# Nanobody design against a DUF2283 domain-containing protein from Actinomycetes

Target sequence: MRLTYDREADAAYLMVVDNIGPGEAVRQVQVPDDESAVGQFILDFDANGKLLGMEVLFASDALPASAIADAEPR

Starting nanobody (the binder), numbered sequentially along the chain: EVQLVESGGGLVQAGGSLRLSCAASGSTFSIDDSRWYRQAPGKQRELVASIINDGSTNYVDSVKGRFTISRDNAENTLYLQMNSLKPEDTAVYYCWDRPIGDVFANYWGQGTQVTVSS

Backbone model:
């Protein structure tokens, strides 16, 4: 598993696998939370319904600062 | 080549409305996972609204109820309807798009200035 962080977009990506190839992600599920969470999460699935990764929007607000600091810069 | 081009920015009085558009060019490019960001002077770029391939939307709390993101797939165009504008909405607004199959792609527009006067 790998966590990357894009400072310009303030988005983190948690990869379940080491590599995600072109065209592998075909379905997205948004996990909106109401007032109880700060972030927005988008799950990416392959054609067989397997989870490839999760994008965290508003990542600086949604993730612990230590997780952001340890993430690979993107 | 893919290009995103924003339009619709300008100067507007507080309480007013603007509609931003973002057109994507390229015969095979389509708007799938799309966002609007904004950047006020001296601040980092912030996410304002998002829409994913199934049409689900989300918004930063400060714009909920005032802004609406939408997409016209036939015209390959992303929109942001901004109502009840406030001076704190003053920023350069950028559209952003990512084809769903390329989870690390980042396509940014050049930005359009929105200025809300008090």
């Amino acid at each position: 598993m790998r966590l990357t962080y894009d400072r310009e977009a303030d988005a983190a990506y948690l990869m379940v696998v080491d590599n995600i190839g072109p065209g592998e992600a075909v379905r997205q599920v948004q996990v909106p939370d109401d007032e109880s969470a700060v972030g927005q999460f988008i799950l990416d699935f392959d054609a067989n319904g397997k989870l490839l990764g999760m994008e965290v929007l508003f990542a600086s607000d949604a993730l612990p600062a230590s997780a952001i600091a340890d993430a690979e810069p993107r | 080549e893919v290009q995103l081009v924003e339009s619709g920015g300008g100067l507007v009085q507080a309480g007013g409305s603007l509609r931003l558009s973002c057109a994507a060019s390229g015969s095979t490019f389509s708007i799938d996972d799309s966002r609007w960001y904004r950047q006020a002077p001296g601040k980092q770029r912030e996410l304002v609204a998002s829409i994913i391939n199934d049409g689900s939307t989300n918004y930063v709390d400060s714009v909920k109820g005032r802004f609406t993101i939408s997409r016209d797939n036939a015209e390959n165009t992303l929109y942001l309807q901004m109502n009840s504008l406030k001076p704190e909405d003053t920023a350069v607004y950028y559209c952003w798009d990512r084809p769903i199959g390329d989870v690390f792609a980042n396509y940014w527009g050049q930005g359009t200035q929105v200025t809300v006067s008090s």

All structures here, and the effects of all sequence changes, are predicted rather than measured.

## Mutant 1

Arg35His, Thr57Leu and Asn58His leave computed binding essentially unchanged, and the starting design remains the parent sequence. In CDR1, His35 still rests against target Leu57 but gives up arginine's salt bridge to target Glu55. In CDR2, the binder's new Leu57 loses the backbone hydrogen bond to target Gln30, while His58 keeps a hydrogen bond to target Gln40 and adds contact with target Phe58. Gains and losses may cancel.

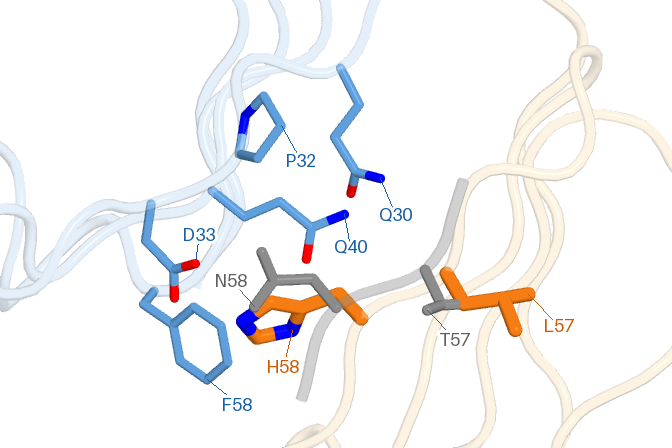
Asn58His and Thr57Leu near target Gln30, Gln40 and Phe58, with old side chains in gray, new ones in orange and target residues in blue. Here and below, any dashes link polar atoms that lie close in one sampled model; some don't hold up in repeat predictions, and the text doesn't count them.

## Mutant 2

Asp33Glu, Ile52Thr and Thr57Ile are predicted to diminish binding sharply and are discarded. The mutant has no reliable placement on the target, so only the parent's contacts offer clues. Threonine is smaller and more polar than Ile52, which lies against target Gln28, Gln30 and Ile42. Glutamate lengthens an acidic side chain already close to target Glu55.

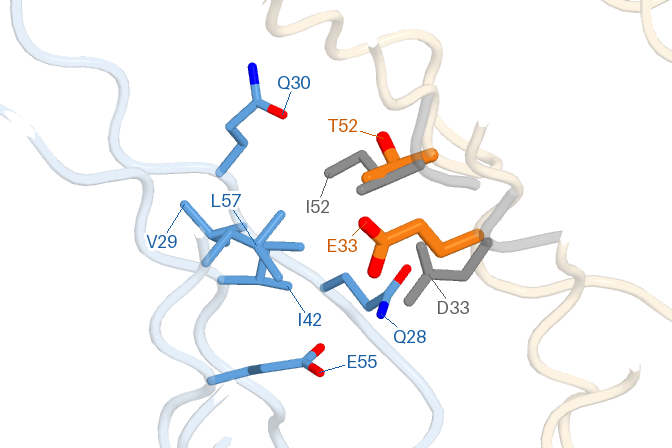
Ile52Thr and Asp33Glu, laid onto the parent's pose, near target Gln28, Ile42 and Glu55.

## Mutant 3

With Arg35Pro, Gly101Phe and Val103Leu, computed binding goes down, and the parent sequence stays. The binder shifts, and Pro35 keeps neither of arginine's contacts. In CDR3, Phe101 leans on target Gly21 and Pro22, whereas glycine formed a backbone hydrogen bond with target Gly23. Leu103 meets target Met15 instead of Tyr13 and Ile20. The new nonpolar contacts apparently fail to compensate.

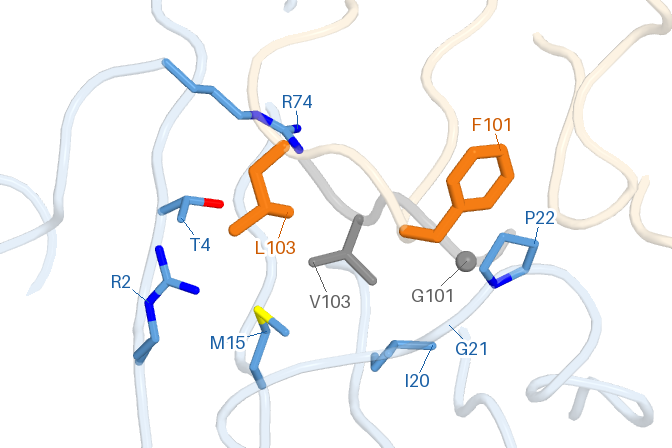
Val103Leu and Gly101Phe near target Met15, Gly21 and Pro22, with the parent laid onto the new pose.

## Mutant 4

Asp33Asn, Val103Pro and Phe104Asn are expected to hurt and are not kept. Asn33 removes a negative charge near target Glu55 but no longer hydrogen-bonds to target Gln28. Pro103 retains valine's contacts and adds target Met15 and Arg74, the two residues Phe104 lay against, while Asn104 hardly reaches the target. Lost framework packing, from Arg45 to target Glu8 and from Leu47 to target Leu57, may contribute.

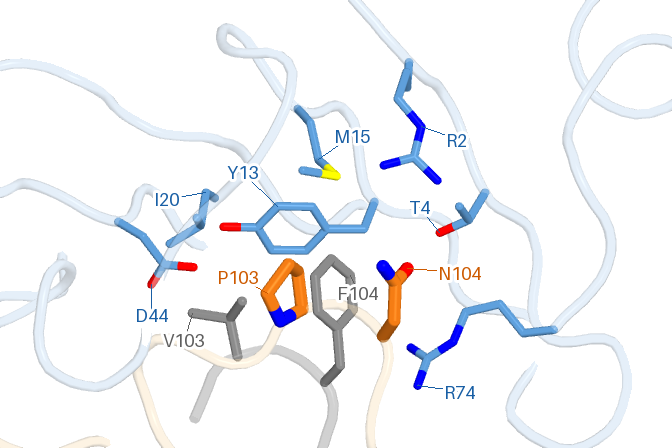
Val103Pro and Phe104Asn near target Tyr13, Met15, Ile20 and Arg74.

## Mutant 5

Combining Ile52Gln, Arg98Val, Ile100Thr and Val103Trp sends computed binding far down, so the parent sequence stands. No dependable complex emerges. Valine cannot form Arg98's salt bridge to target Glu55, and both isoleucines, which flank target Gln28, become polar. Tryptophan may also crowd the site beside target Tyr13 and Ile20.

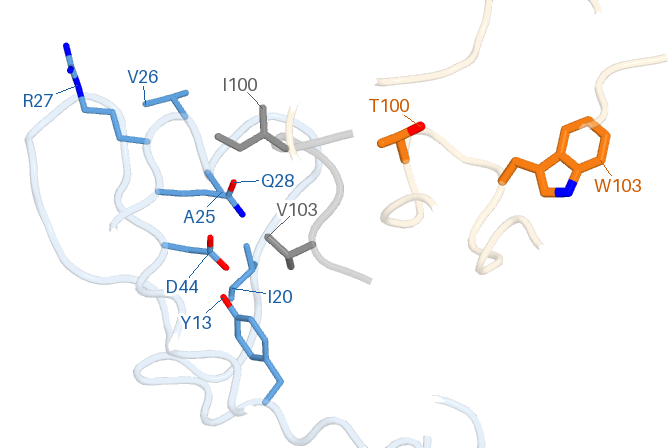
Ile100Thr and Val103Trp, laid onto the parent's pose, near target Tyr13, Ile20 and Val26.

## Mutant 6

Arg98Tyr, Ile100Leu and Gly101Phe are predicted to diminish binding and are dropped. In a shifted pose, Tyr98 touches target Tyr13 and Arg74, with no salt bridge to target Glu55. Leu100 leaves the target's Val26–Gln28 strand for Tyr13 and Asp44. Phe101 again lacks the bond to target Gly23, suggesting that a large ring suits this loop position poorly.

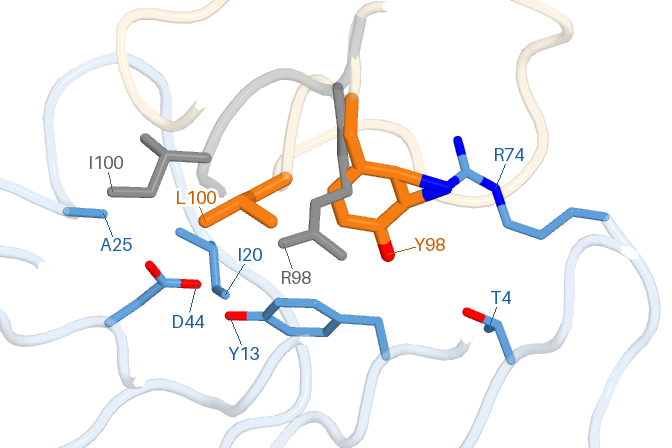
Ile100Leu and Arg98Tyr near target Tyr13, Asp44 and Arg74, with the parent laid onto the new pose.

## Mutant 7

Arg35Leu, Asp54Glu, Arg98Tyr and Phe104Met are expected to hurt, and none is carried forward. Both salt bridges to target Glu55 disappear, and the binder moves. Leu35 stays against target Leu57, and Tyr98 bonds to the backbone of target Ala12. Met104 trades target Met15 for Asp6, while position 54 remains peripheral. Leaving the target's glutamate without a positive partner is a plausible cost.

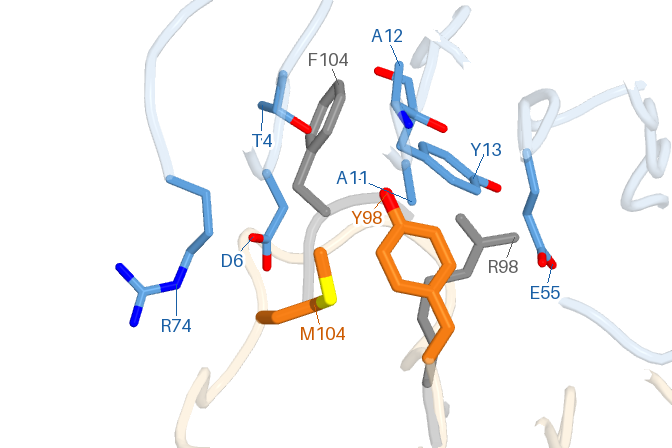
Arg98Tyr and Phe104Met near target Asp6, Ala12, Glu55 and Arg74, with the parent laid onto the new pose.

## Mutant 8

Asp33Asn, Gly101Ser and Phe104Asn are predicted to boost binding, and this mutant becomes the parent sequence. Asn33 stays against target Gln28 and probably relieves repulsion from target Glu55. Ser101 preserves the backbone bond to target Gly23, and Asn104 exchanges phenylalanine's packing for a backbone hydrogen bond to target Arg74. Mutant 4 has the same two asparagines, so the difference lies in adding Ser101, avoiding Pro103, or both.

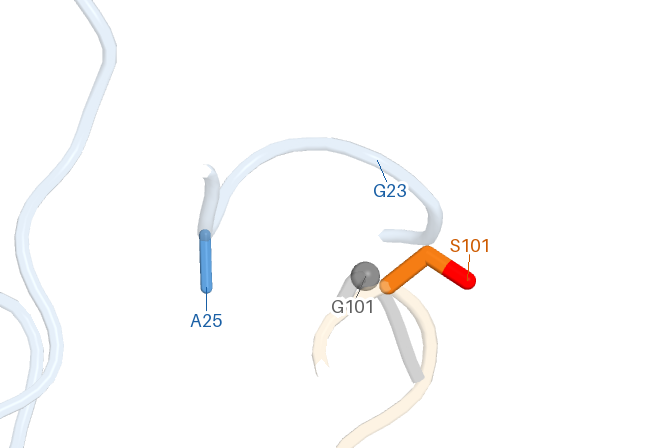
Gly101Ser beside target Gly23 and Ala25.

## Mutant 9

After Asn33Ser, Asn104Ile and Asn106Asp, computed binding goes down, and the replacements are rejected. The shorter Ser33 only grazes target Gln28. Ile104 touches target Met15 but loses the bond to target Arg74. Asp106, previously a marginal position, forms a salt bridge with that arginine but also approaches the acidic target Asp6, which may offset the attraction.

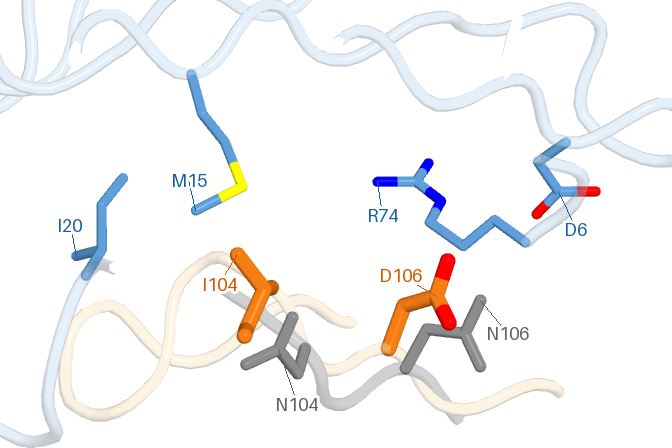
Asn104Ile and Asn106Asp near target Asp6, Met15 and Arg74.

## Mutant 10

Ile52Val, Tyr59Phe and Asn106Ala are expected to hurt, leaving the parent sequence in place. One carbon smaller, Val52 holds target Gln30 and Ile42 but no longer reaches Gln28 or Val29. Binder Asn53 and Thr57 also lose their backbone hydrogen bonds to this target strand. Positions 59 and 106 had only faint contacts to lose, making valine the likeliest cause.

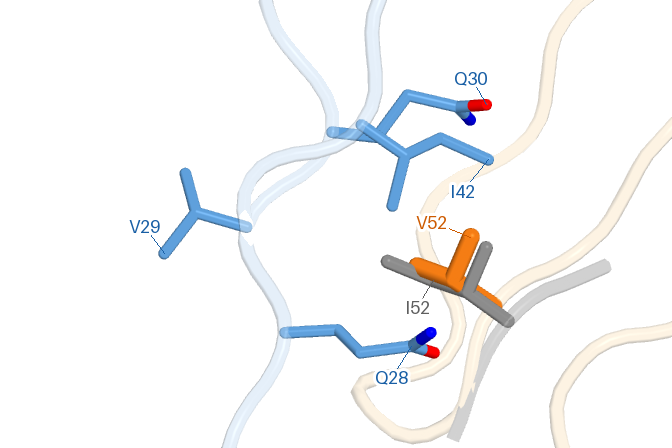
Ile52Val near target Gln28, Val29, Gln30 and Ile42.

## Mutant 11

Asp32Asn, Ser56Arg, Val103Met and Asn106Arg lower computed binding and are set aside. Arg56 gains a salt bridge to the target's Asp33, but Arg106 brings a positive charge against target Arg74. Met103 adds target Ala25 and Asp44 to valine's contacts while losing the backbone bond to Arg74. Position 32 stays marginal. Repulsion, and the loss of binder Thr57's bond to target Gln30, may outweigh the gains.

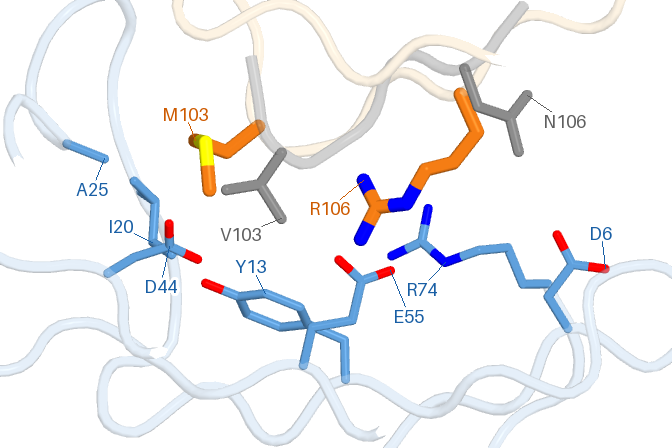
Val103Met and Asn106Arg near target Ile20, Ala25, Asp44 and Arg74.

## Mutant 12

With Ile31Leu, Asn33Asp, Asn58Thr and Val103Pro, computed binding falls steeply, and the parent sequence is retained. Binder Asp33 returns a negative charge to the vicinity of target Glu55. Pro103 keeps target Ile20 but loses Tyr13 and the bond to Arg74. These changes seem to outweigh Thr58's new hydrogen bonds to target Gln30 and Gln40. Position 31 has no lasting contact in either form.

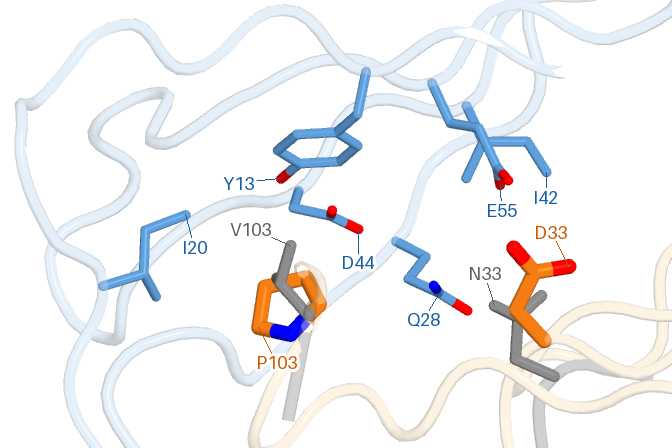
Val103Pro and Asn33Asp near target Ile20, Gln28 and Glu55.

## Mutant 13

Asp32Asn, Ile52Val and Asn104His are predicted to diminish binding and are not adopted. Position 32 still only brushes target Gln28, and His104 swaps the bond to target Arg74 for one to the backbone of target Ile20. Val52 loses target Gln28 and Val29, as in mutant 10, which supports a need for isoleucine's extra reach.

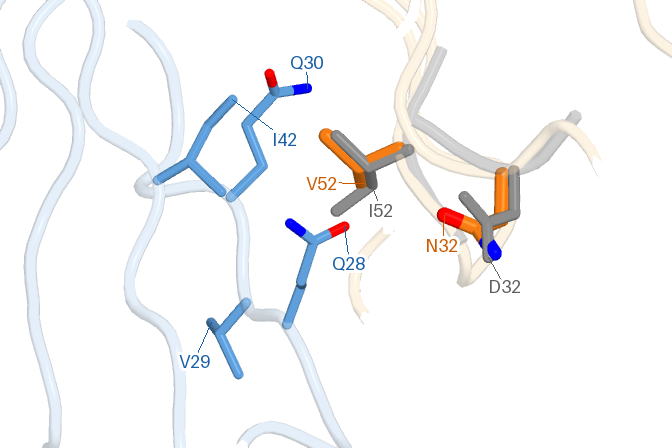
Ile52Val and Asp32Asn near target Gln28, Val29 and Ile42.

## Mutant 14

Asn33Asp, Ser50Asp, Ser56Arg and Ser101Glu are expected to hurt badly, so the parent sequence continues. The binder's Asp33 again sits near target Glu55, Asp50 makes little contact, and Glu101 loses the backbone bond to target Gly23. Arg56 pairs with the target's own Asp33, but this appears insufficient against three added carboxylates facing an acidic protein.

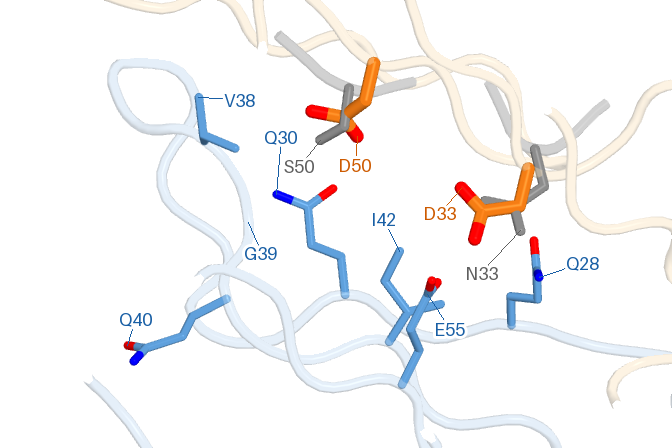
Asn33Asp and Ser50Asp near target Gln28, Gln30 and Glu55.

## Mutant 15

Ile52Asn, Asn58His and Ile100His cause a large drop in computed binding and are discarded. Asn52 replaces broad packing with a hydrogen bond to the backbone of target Gln28. His100 loses contact with that glutamine, and His58 moves from target Gln40 to Gln30. The binder shifts, breaking framework Tyr37's bond to target Ala9. Since mutant 1 tolerates His58, the missing isoleucines are the stronger suspects.

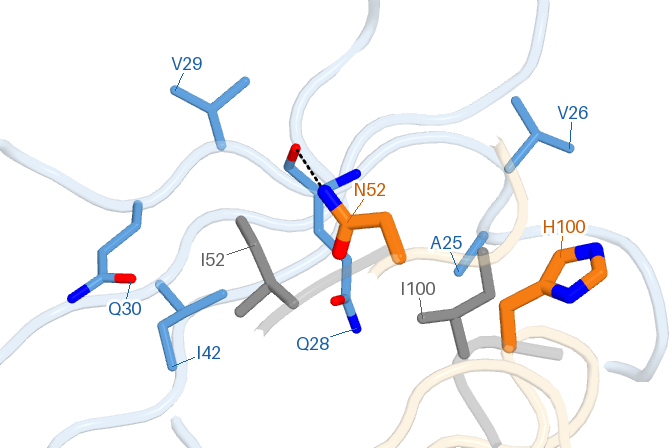
Ile100His and Ile52Asn near target Val26, Gln28 and Ile42.

## Mutant 16

With Asn53Ser, Val103Leu and Ala105Phe, computed binding goes up, giving a new parent sequence. Ser53 keeps its backbone bond to target Gln28 and adds a second hydrogen bond and packing. Leu103 trades target Tyr13 for Ala25 and Asp44, retaining Ile20 and the bond to Arg74. Phe105 scarcely contacts the target. A closer fit at 53 and 103 may explain the gain, although Leu103 also appears in the less favorable mutant 3, so context probably matters.

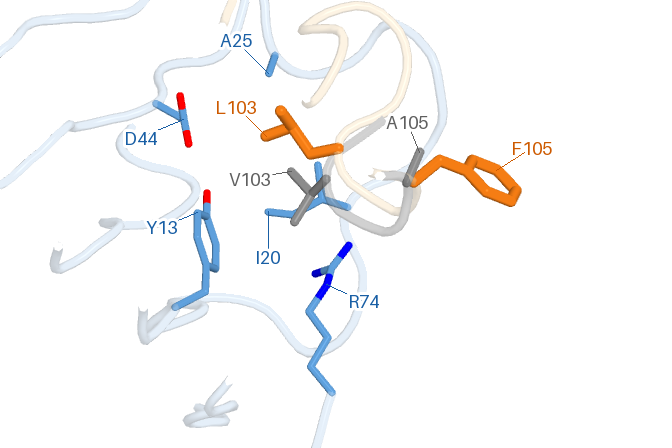
Val103Leu and Ala105Phe near target Ile20, Ala25, Asp44 and Arg74.

## Mutant 17

Asp32Ser, Arg35His, Phe105Val and Asn106Thr are expected to help, and all four enter the parent sequence. His35 keeps target Leu57 but forfeits the salt bridge to target Glu55, which now accepts a hydrogen bond from binder Asn33. Binder Trp96 gains target Ala9 and Ala11, perhaps using space that arginine vacated. Positions 32, 105 and 106 make little or no contact. Because mutant 1 also carries His35 without a gain, histidine alone cannot be credited.

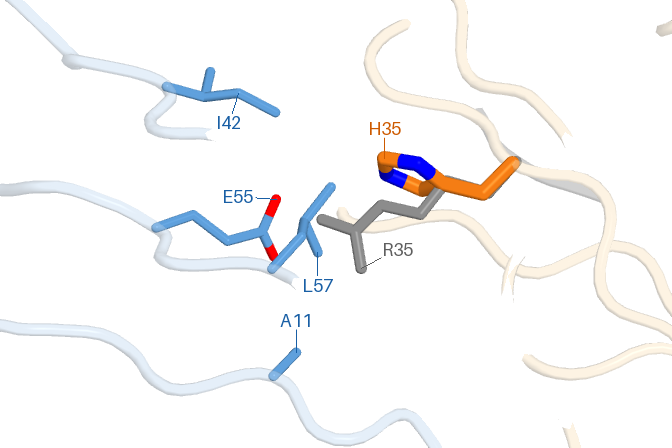
Arg35His near target Ala11, Glu55 and Leu57.

## Mutant 18

Ser50Phe, Ser56Asn and Asn104Tyr are predicted to diminish binding greatly and are dropped. Phe50 gains target Ile42 and Leu57, while Tyr104 reaches target Arg2, Thr4 and Met15 but loses the bond to Ile20. Position 56 remains peripheral. However, binder Ile52, Thr57 and Asn58 lose contacts with target Val29, Gln30 and Gln40, respectively. The added bulk may push CDR2 out of place.

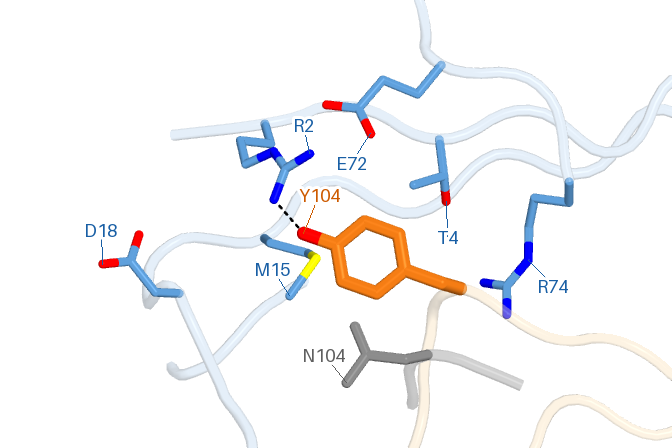
Asn104Tyr near target Arg2, Thr4, Met15 and Arg74, with the parent laid onto the new pose.

## Mutant 19

Asn33Arg, His35Asp and Ser50Asp are expected to hurt severely, and the parent sequence is unchanged. Arg33 forms a salt bridge with target Glu55, but Asp35 largely loses target Leu57, and Asp50 now lies against that leucine. Placing carboxylates by a nonpolar surface probably costs more than the ion pair returns. Binder Thr57 also loses its bond to target Gln30.

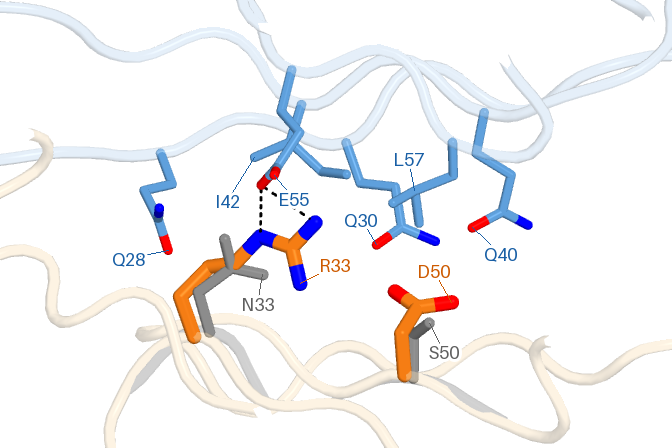
Asn33Arg and Ser50Asp near target Ile42, Glu55 and Leu57.

## Final design

Mutant 17 is the best overall, with a confidently modelled interface and computed binding far above the start. It carries Asp32Ser, Asp33Asn, Arg35His, Asn53Ser, Gly101Ser, Val103Leu, Phe104Asn, Ala105Val and Asn106Thr.

Final sequence: EVQLVESGGGLVQAGGSLRLSCAASGSTFSISNSHWYRQAPGKQRELVASIISDGSTNYVDSVKGRFTISRDNAENTLYLQMNSLKPEDTAVYYCWDRPISDLNVTYWGQGTQVTVSS

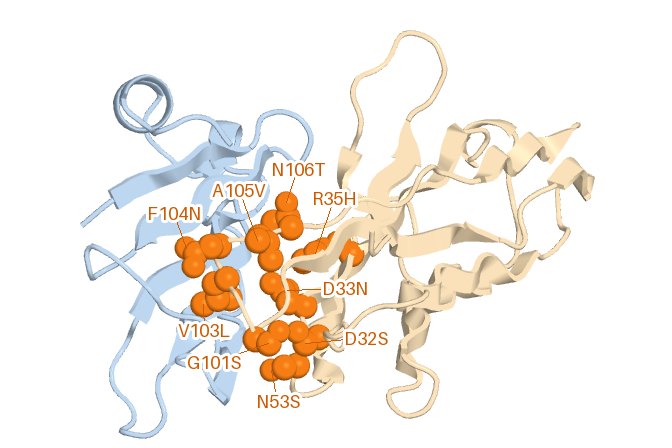
The final complex, with the target in pale blue, the binder in pale orange and side chains that differ from the start as orange spheres.

## What the target wants from a binder

The predictions favor nonpolar packing along the target's Val26–Gln30 strand, from binder Ile52 and Ile100, secured by hydrogen bonds from Ser53 and the Thr57 backbone. Around target Glu55, they favor the positive Arg98 and a neutral hydrogen-bond donor, Asn33, with His35 against target Leu57. In CDR3, a small residue at 101 suits the backbone bond to target Gly23, leucine at 103 fits among target Tyr13, Ile20, Ala25 and Asp44, and asparagine at 104 bonds to target Ile20 and Arg74.

The binder's framework also carries the interface. Tyr37, Arg45 and Trp108 hold target Glu8 and Ala9, while the nonpolar Leu47 and Val60 cover the patch formed by target Leu57 and Phe58.

The predictions disfavor acidic residues at binder positions 33, 35 and 50, smaller or polar residues at 52, large rings at 50 and 101, proline at 103, and loss of Arg98. Because every mutant combines several replacements, these preferences are inferences. Overall, they favor preserving the fit along the target's strand over adding a salt bridge or bulky contact that disturbs it.